Target, a YdhG-like domain-containing protein from Actinomycetota: MQAYIAAMPDWKSGVGRRLDALIERTVPGVRKAVKWNSPLYGGEGEGWFLGIHCFKRYVKLAFFRGTSLDPMPPGESRSNDTRYFHIHEGDDLDERQLADWVRQASQLPGERM

Starting design, a 70-residue minibinder: SLAEFNALLRKFYDDLEAKGFKKLARKLKRFLDANPEVTEDEMAKFLQAVDDPDDGDGIVIFIKFLSKNQ

Folding the sequences together gives this model.
Amino acid sequence: MQAYIAAMPDWKSGVGRRLDALIERTVPGVRKAVKWNSPLYGGEGEGWFLGIHCFKRYVKLAFFRGTSLDPMPPGESRSNDTRYFHIHEGDDLDERQLADWVRQASQLPGERM
Amino acid sequence: SLAEFNALLRKFYDDLEAKGFKKLARKLKRFLDANPEVTEDEMAKFLQAVDDPDDGDGIVIFIKFLSKNQ
């Protein structure tokens, strides 16, 4: 996990560090892996509740059970139950909202791999 | 094994067709036809390259496919 975050290009590495710290303090003992070149976070059980996808112009948060979150993350997905949140360079991160989504998501059944 | 992984990728293609992800299915088919022995690292790079910011992404679709085939 940490090696991936450090290797994230440009401004994305800083976002990755902020997100990782926020997730850890929101869900103590959170499970972490890097699979398919994507950081994954899992709560209790064997499933994953959040993925971080590093793309050329933005970072995408994939909440695998995002349709069950309140409020729903705004990024629509054609994959059932999944919602996205997009982070672009220079965005102000609403860490209160992000932490609330992470807390809710961690309590839901995860996506198994 | 590499052969088992590539067989799984062909099943992924069939699943994409069945679910109507036609653009991703076409891109995957071209990728697999051009690369007869795809590694996990090459697949990860492929998935990252086919992102559509307005739809879904291949990484999520693939992860959900893997969830059903474990």
């Amino acid at each position: 996990m940490q090696a991936y975050i450090a290797a994230m290009p440009d401004w994305k590495s800083g976002v990755g560090r902020r997100l990782d710290a926020l997730i850890e303090r929101t869900v103590p003992g959170v499970r972490k892996a890097v699979k398919w070149n994507s950081p994954l976070y899992g709560g209790e059980g064997e499933g994953w509740f959040l993925g971080i996808h590093c793309f050329k112009r933005y970072v995408k948060l994939a909440f695998f059970r995002g349709t069950s979150l309140d409020p729903m993350p705004p990024g629509e997905s054609r994959s059932n139950d999944t919602r996205y949140f997009h982070i672009h360079e220079g965005d102000d991160l609403d860490e209160r909202q992000l932490a609330d989504w992470v807390r809710q998501a961690s309590q839901l059944p995860g996506e198994r791999m | 094994s590499l052969a088992e992984f590539n067989a799984l990728l062909r099943k992924f293609y069939d699943d994409l067709e069945a679910k109507g992800f036609k653009k991703l299915a076409r891109k995957l088919k071209r990728f697999l036809d051009a690369n007869p022995e795809v590694t996990e690292d090459e697949m990860a790079k492929f998935l990252q390259a086919v992102d559509d910011p307005d739809d879904g992404d291949g990484i999520v679709i693939f992860i959900k496919f893997l969830s059903k085939n474990q």

The site combines strand residues of the target (H53, Y84) with loops carrying aromatic side chains (W36, F55, F64) and charged ones (R78, E111). The binder meets it mainly through helices 3 and 4, and its F5, E40, M43, A44, F62 and L66 gather around target W36. Below, target residues are always labelled as such, and all others belong to the binder. Every structure and binding outcome here is predicted by computer, and none is measured.

## Candidate 1: D55G

Engineered into the starting design, D55G is predicted to tighten binding. D55, in the loop between helices 3 and 4, forms a salt bridge with target R78, whereas glycine only grazes target Y58 and K60. Meanwhile D52 settles against target F55, and K64 gains a hydrogen bond to the backbone of target F64. Glycine may let the loop adopt a shape worth more than the lost charge pair. This becomes the running best.

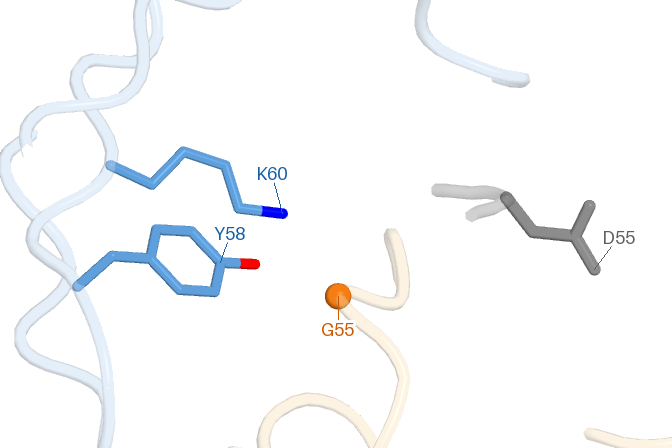
D55G near target Y58 and K60, with the old binder laid onto the new pose, the old side chain gray, the new residue orange and target residues blue. Here and below, any dashes link polar atoms that lie close in one sampled model; the description keeps to bonds found in a majority of the models.

## Candidate 2: F5Y/S67A

Following F5Y/S67A, the binder is expected to hold the target less tightly. In the running best, F5 in helix 1 rests on target W36, and S67 in helix 4 hydrogen-bonds to target E111 and the backbone of target R112. Alanine has no hydroxyl for those bonds, but the modelled pose is too uncertain to show what either new residue does. Both substitutions are dropped.

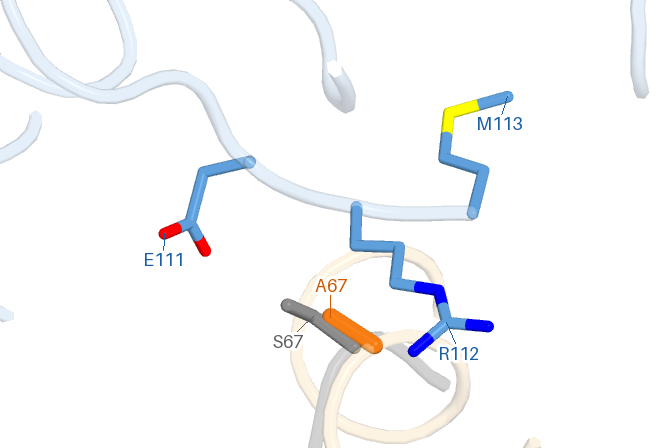
S67A with target E111, R112 and M113.

## Candidate 3: M43I/I63Y

When M43I/I63Y is introduced, the modelled complex is tighter. In helix 3, I43 keeps methionine's contact with target W36. In helix 4, Y63 retains isoleucine's contacts with target F64 and M113, reaches target W36 as well, and hydrogen-bonds to target H53. A large ring with a polar tip plausibly suits this partly nonpolar, partly polar patch, although the pair does not isolate its contribution. Both substitutions carry forward.

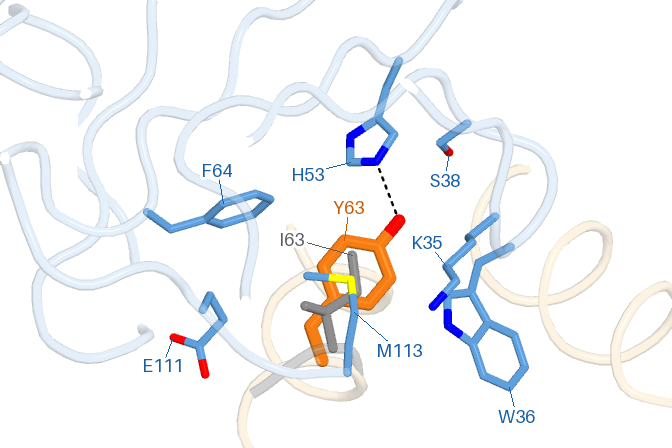
I63Y among target W36, H53, F64 and M113.

## Candidate 4: E40Y/I61A/Q70E

Built into the running best, E40Y/I61A/Q70E loosens predicted binding sharply. Y40 lies against target W36, as glutamate does. A61 in helix 4 loses a light touch on target R78, and the terminal E70 loses one on target R112. The bond from Y63 to target H53 also disappears. These modest changes do not clearly account for so large a drop, and the set is discarded.

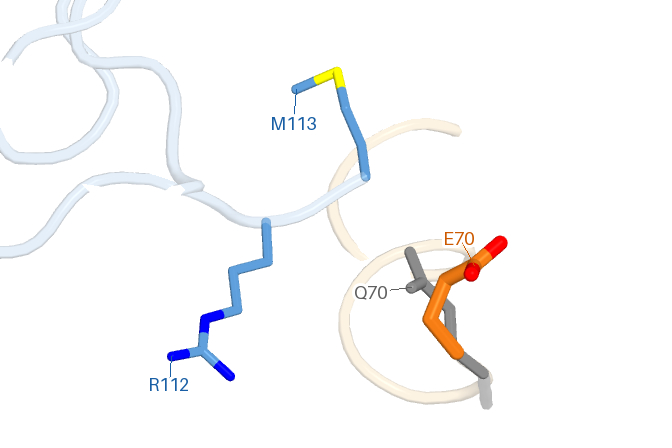
Q70E beside target R112 and M113.

## Candidate 5: E40Q/D41Q/P53K

Following E40Q/D41Q/P53K, the binder is predicted to bind much more tightly. All three sit in helix 3. Q40 keeps the contact with target W36, and positions 41 and 53 have no lasting target contact before or after. K64 gains a salt bridge to target D81, while D57 loses a hydrogen bond to target S77.

The contacts explain little of the gain. The set removes two negative charges, adds a positive one and replaces a helix-disrupting proline, so overall charge or helix shape may be responsible. All three are kept.

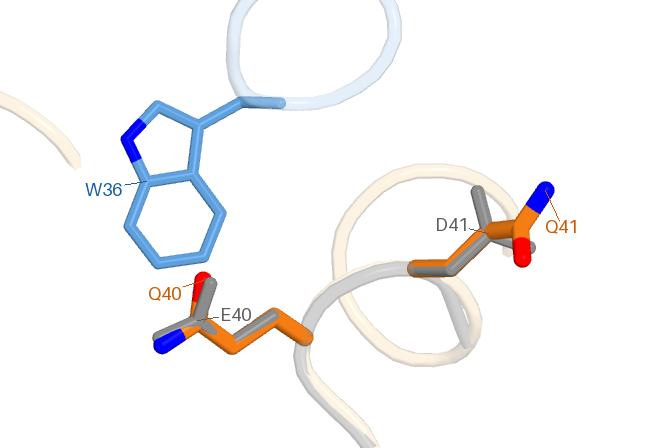
E40Q and D41Q with target W36.

## Candidate 6: I43F/D57E

With I43F/D57E introduced, the computed complex is weaker. F43, though larger than isoleucine, only brushes target W36. In the loop, D57 lies against target R78 and forms a salt bridge with it. The longer E57 keeps the hydrogen bonds to target Y84 and the backbone of target R78 and adds one to target S77, but loses the bridge. Y63 also loses its bond to target H53. Either new side chain may be too big for its place, and neither is kept.

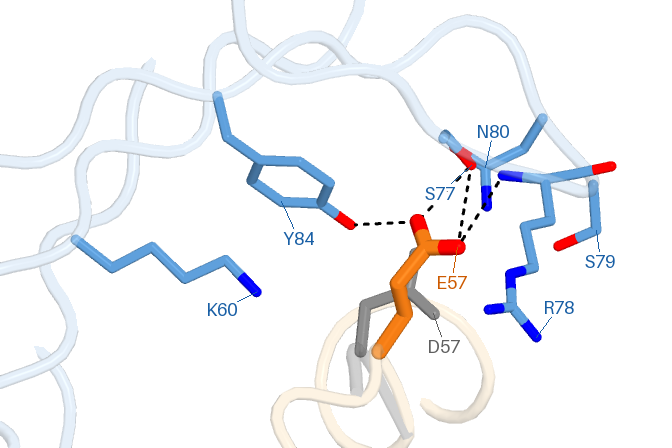
D57E near target S77, R78 and Y84.

## Candidate 7: F5H/V60T

Engineered into the running best, F5H/V60T is predicted to loosen binding greatly. H5 fails to maintain phenylalanine's contact with target W36. V60 in helix 4 nestles against target T82 and Y84, and T60 keeps the first contact while hydrogen-bonding to the tyrosine. Y63 switches its bond from target H53 to target S38. Both substitutions put polar groups into nonpolar contacts, which may cost more than a new bond repays. The running best stands.

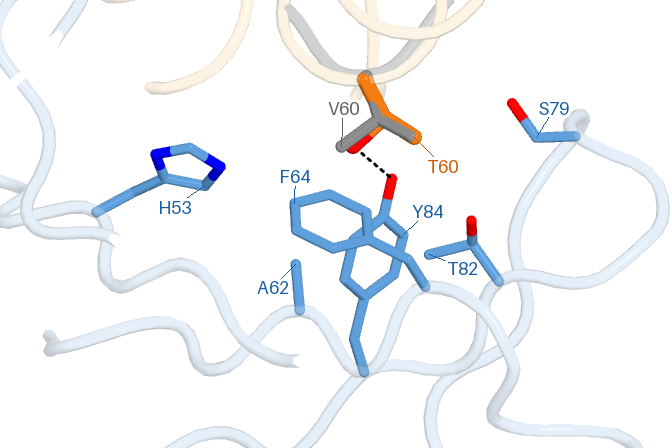
V60T with target F64, T82 and Y84.

## Candidate 8: D52E/K64R

Following D52E/K64R, the binder is expected to bind less tightly. E52, late in helix 3, reproduces aspartate's contacts with target F55 and the backbone of target K56. R64 in helix 4 keeps lysine's salt bridges to target D81 and E111, but leans on target N80 instead of target S79. Q48 and D51 both leave target F55, so the bulkier residues may shift helix 3 even while preserving charge. The pair is dropped.

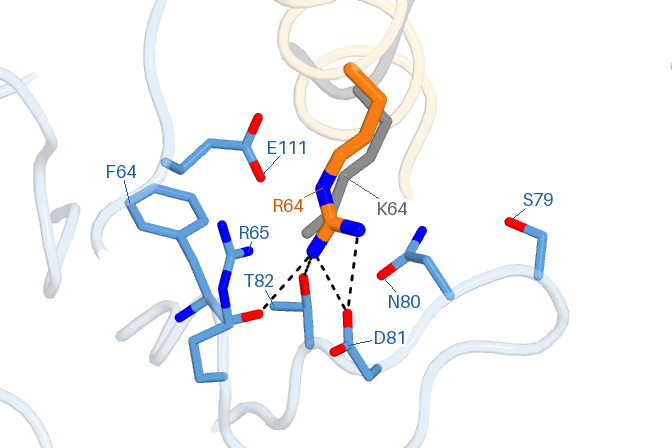
K64R among target S79, N80, D81 and E111.

## Candidate 9: F21W/D52N/V60T

When F21W/D52N/V60T is introduced, the predicted complex is far weaker. W21, in a loop, rests on target R78 as phenylalanine does, and N52 keeps aspartate's contacts. T60 again hydrogen-bonds to target Y84 and also touches target F64, while K64 loses its bridge to target D81. Both candidates containing V60T fare badly, which suggests a preference for a nonpolar residue there, though it never appears alone. Nothing carries forward.

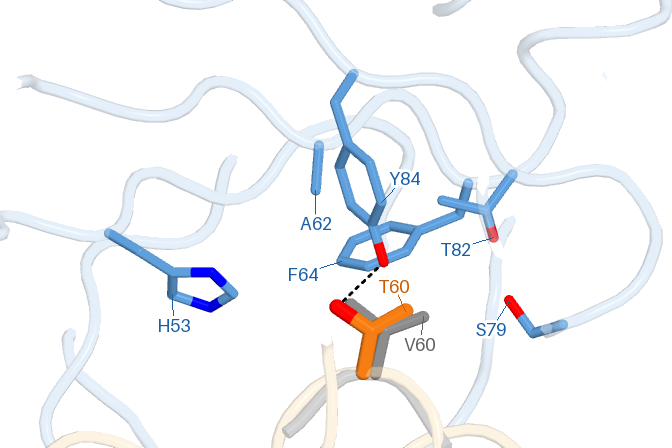
V60T beside target F64, T82 and Y84.

## Candidate 10: K64L

Placed in the running best, K64L loosens predicted binding. Lysine pairs with target D81 and E111 and hydrogen-bonds to target T82 and the backbone of target F64. Leucine merely rests against target N80 and E111. The polar network appears to outweigh any repulsion between lysine and nearby target R65, so K64 stays.

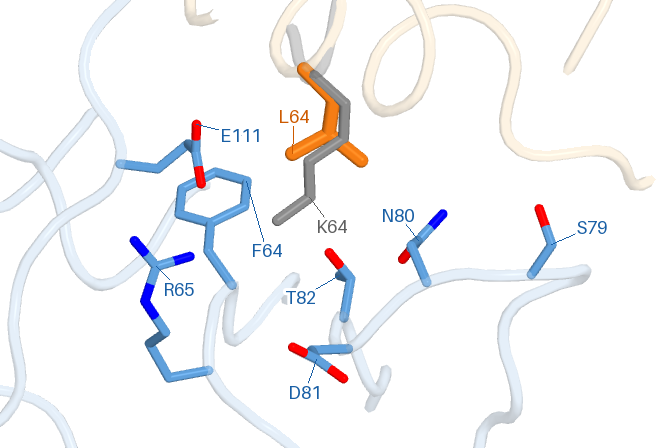
K64L with target R65, N80, D81, T82 and E111.

## Candidate 11: D52K

Following D52K, the binder is expected to bind about as tightly as the running best. Lysine gives up the hydrogen bond to the backbone of target K56 and only skims target C54 and F55. Q48 and Y63 gain bonds to target S38, which may compensate. Tolerance of a charge reversal suggests that position 52 contributes little. D52 is retained.

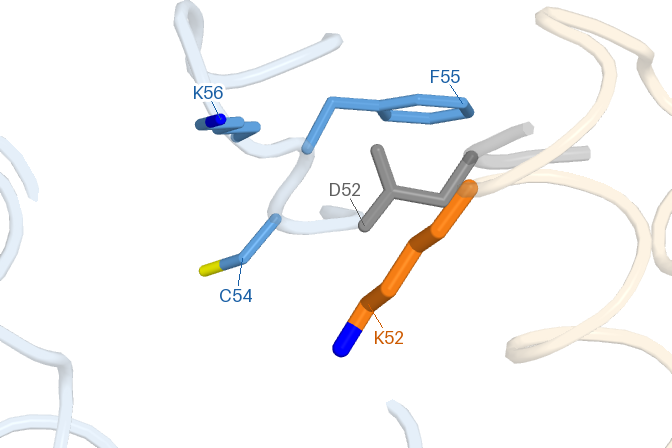
D52K near target C54, F55 and K56.

## Candidate 12: S67I

When S67I is introduced, the modelled complex is much weaker. Isoleucine touches target E111 but cannot make serine's hydrogen bonds to that residue and the backbone of target R112. K64 also loses its bond to target T82. A bulky nonpolar group against a carboxylate probably leaves the charge without a partner. The substitution is discarded.

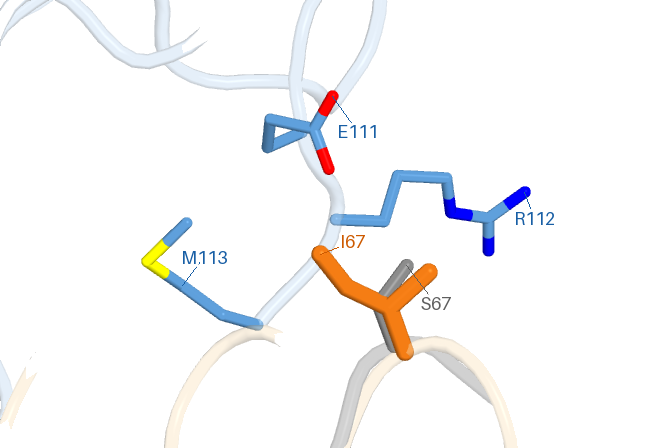
S67I with target E111, R112 and M113.

## Candidate 13: Q48M/S67T

Engineered into the running best, Q48M/S67T tightens predicted binding. In helix 3, M48 gives up glutamine's hydrogen bonds to target N37 and the backbone of target C54, and lies against the rings of target H53 and F55, a suitable setting for a flexible nonpolar chain. T67 keeps the bond to target E111, fits against it and bonds to the backbone of target M113, as Q70 now does too. Threonine branches like isoleucine but retains a hydroxyl, which likely matters here. The two share the credit and both carry forward.

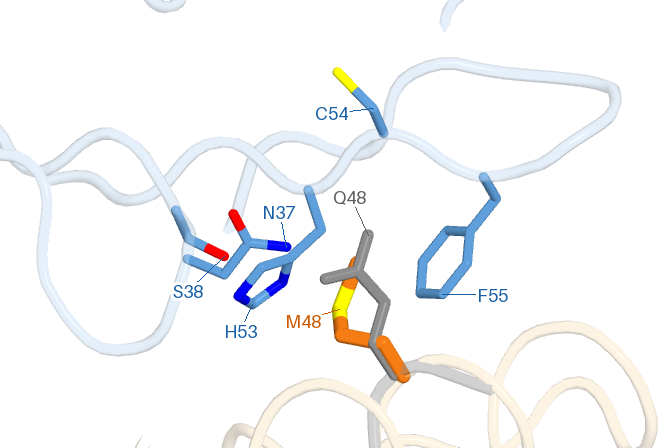
Q48M among target N37, H53, C54 and F55.

## Candidate 14: F5I/F21Y/G58A

Following F5I/F21Y/G58A, the binder is predicted to bind far less tightly. I5 loses the contact with target W36. Y21 moves from target R78 to target S79, forming a hydrogen bond there, and A58 in helix 4 loses glycine's faint contact with target R78. D57 loses its salt bridge to that arginine, and I61 also leaves it. Weakened holds on both target W36 and R78 could explain the drop. None of the three is kept.

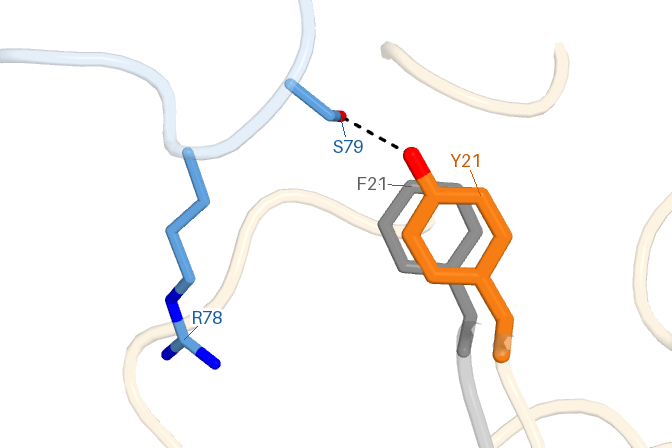
F21Y beside target R78 and S79.

## Candidate 15: D51A

With D51A introduced, the computed complex is far weaker. Aspartate and alanine at this helix 3 position both touch target F55. Farther away, I61 leaves target R78 and K64 loses its bond to target T82. The local contacts do not explain the loss, though the carboxylate may help organize the binder or complement the basic target surface nearby. D51 stays.

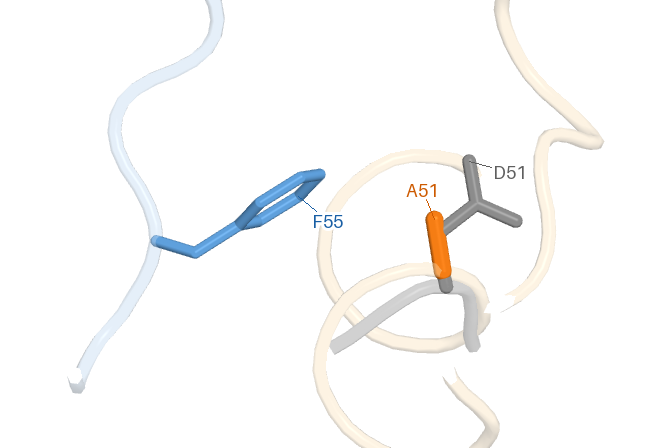
D51A against target F55.

## Candidate 16: F21Y/T67Y

Built into the running best, F21Y/T67Y is predicted to loosen binding. Y21 stays on target R78 this time, yet D57 again loses its salt bridge there. Y67 lies against target R112 and M113 and hydrogen-bonds to the arginine, giving up threonine's bonds to target E111 and the backbone of target M113. Its hydroxyl probably sits too far out to replace threonine's. Both substitutions are dropped.

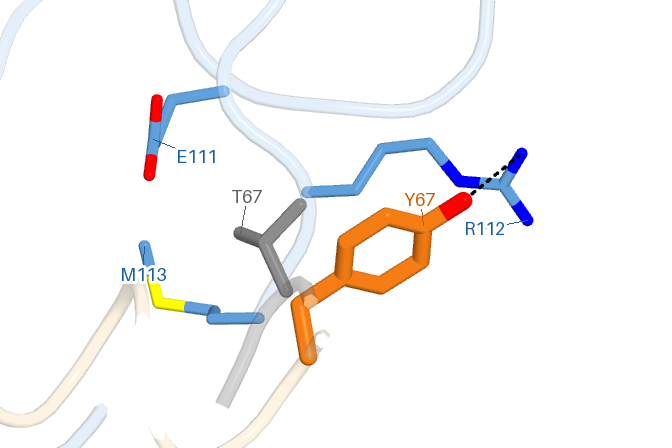
T67Y with target E111, R112 and M113.

## The resulting design

The overall best is candidate 13: SLAEFNALLRKFYDDLEAKGFKKLARKLKRFLDANPEVTQQEIAKFLMAVDDKDGGDGIVIFYKFLTKNQ

It carries E40Q/D41Q/M43I/Q48M/P53K/D55G/I63Y/S67T. Its modelled interface is confident, and it is predicted to bind much more tightly than the starting design.

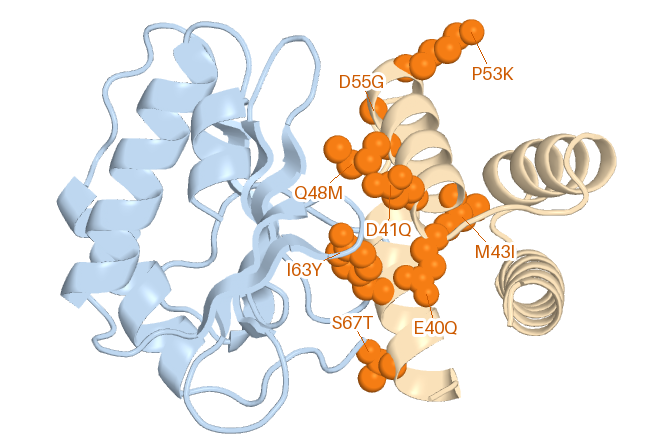
The final complex, with the target pale blue, the binder pale orange and the side chains that differ from the start as orange spheres.

## What this target wants

The predictions favor a largely nonpolar cradle for target W36, formed by F5, I43, A44, F62, Y63 and L66 together with Q40. Next to it, M48 covers target H53 and F55, Y63 offers both a ring and a hydrogen bond, and V60 fits against target F64, T82 and Y84. At target R78, they favor F21 and I61 alongside the short acidic D57. The support for most of these choices comes from modelled contacts or combined substitutions.

Single substitutions give clearer guidance. The predictions favor glycine over aspartate at 55, aspartate over alanine at 51, and lysine over leucine at 64, facing target D81 and E111. Position 67 does best with a small hydroxyl-bearing residue that can bond to target E111, while position 52 tolerates a charge reversal. The less acidic, proline-free helix 3 is also favored, for reasons that remain unclear.

The predictions argue against bulky residues at 67 and against stripping the charge from 51 or 64. More tentatively, they disfavor replacing F5 or F21, making position 60 polar, and lengthening D57 or K64, even when the charge is preserved.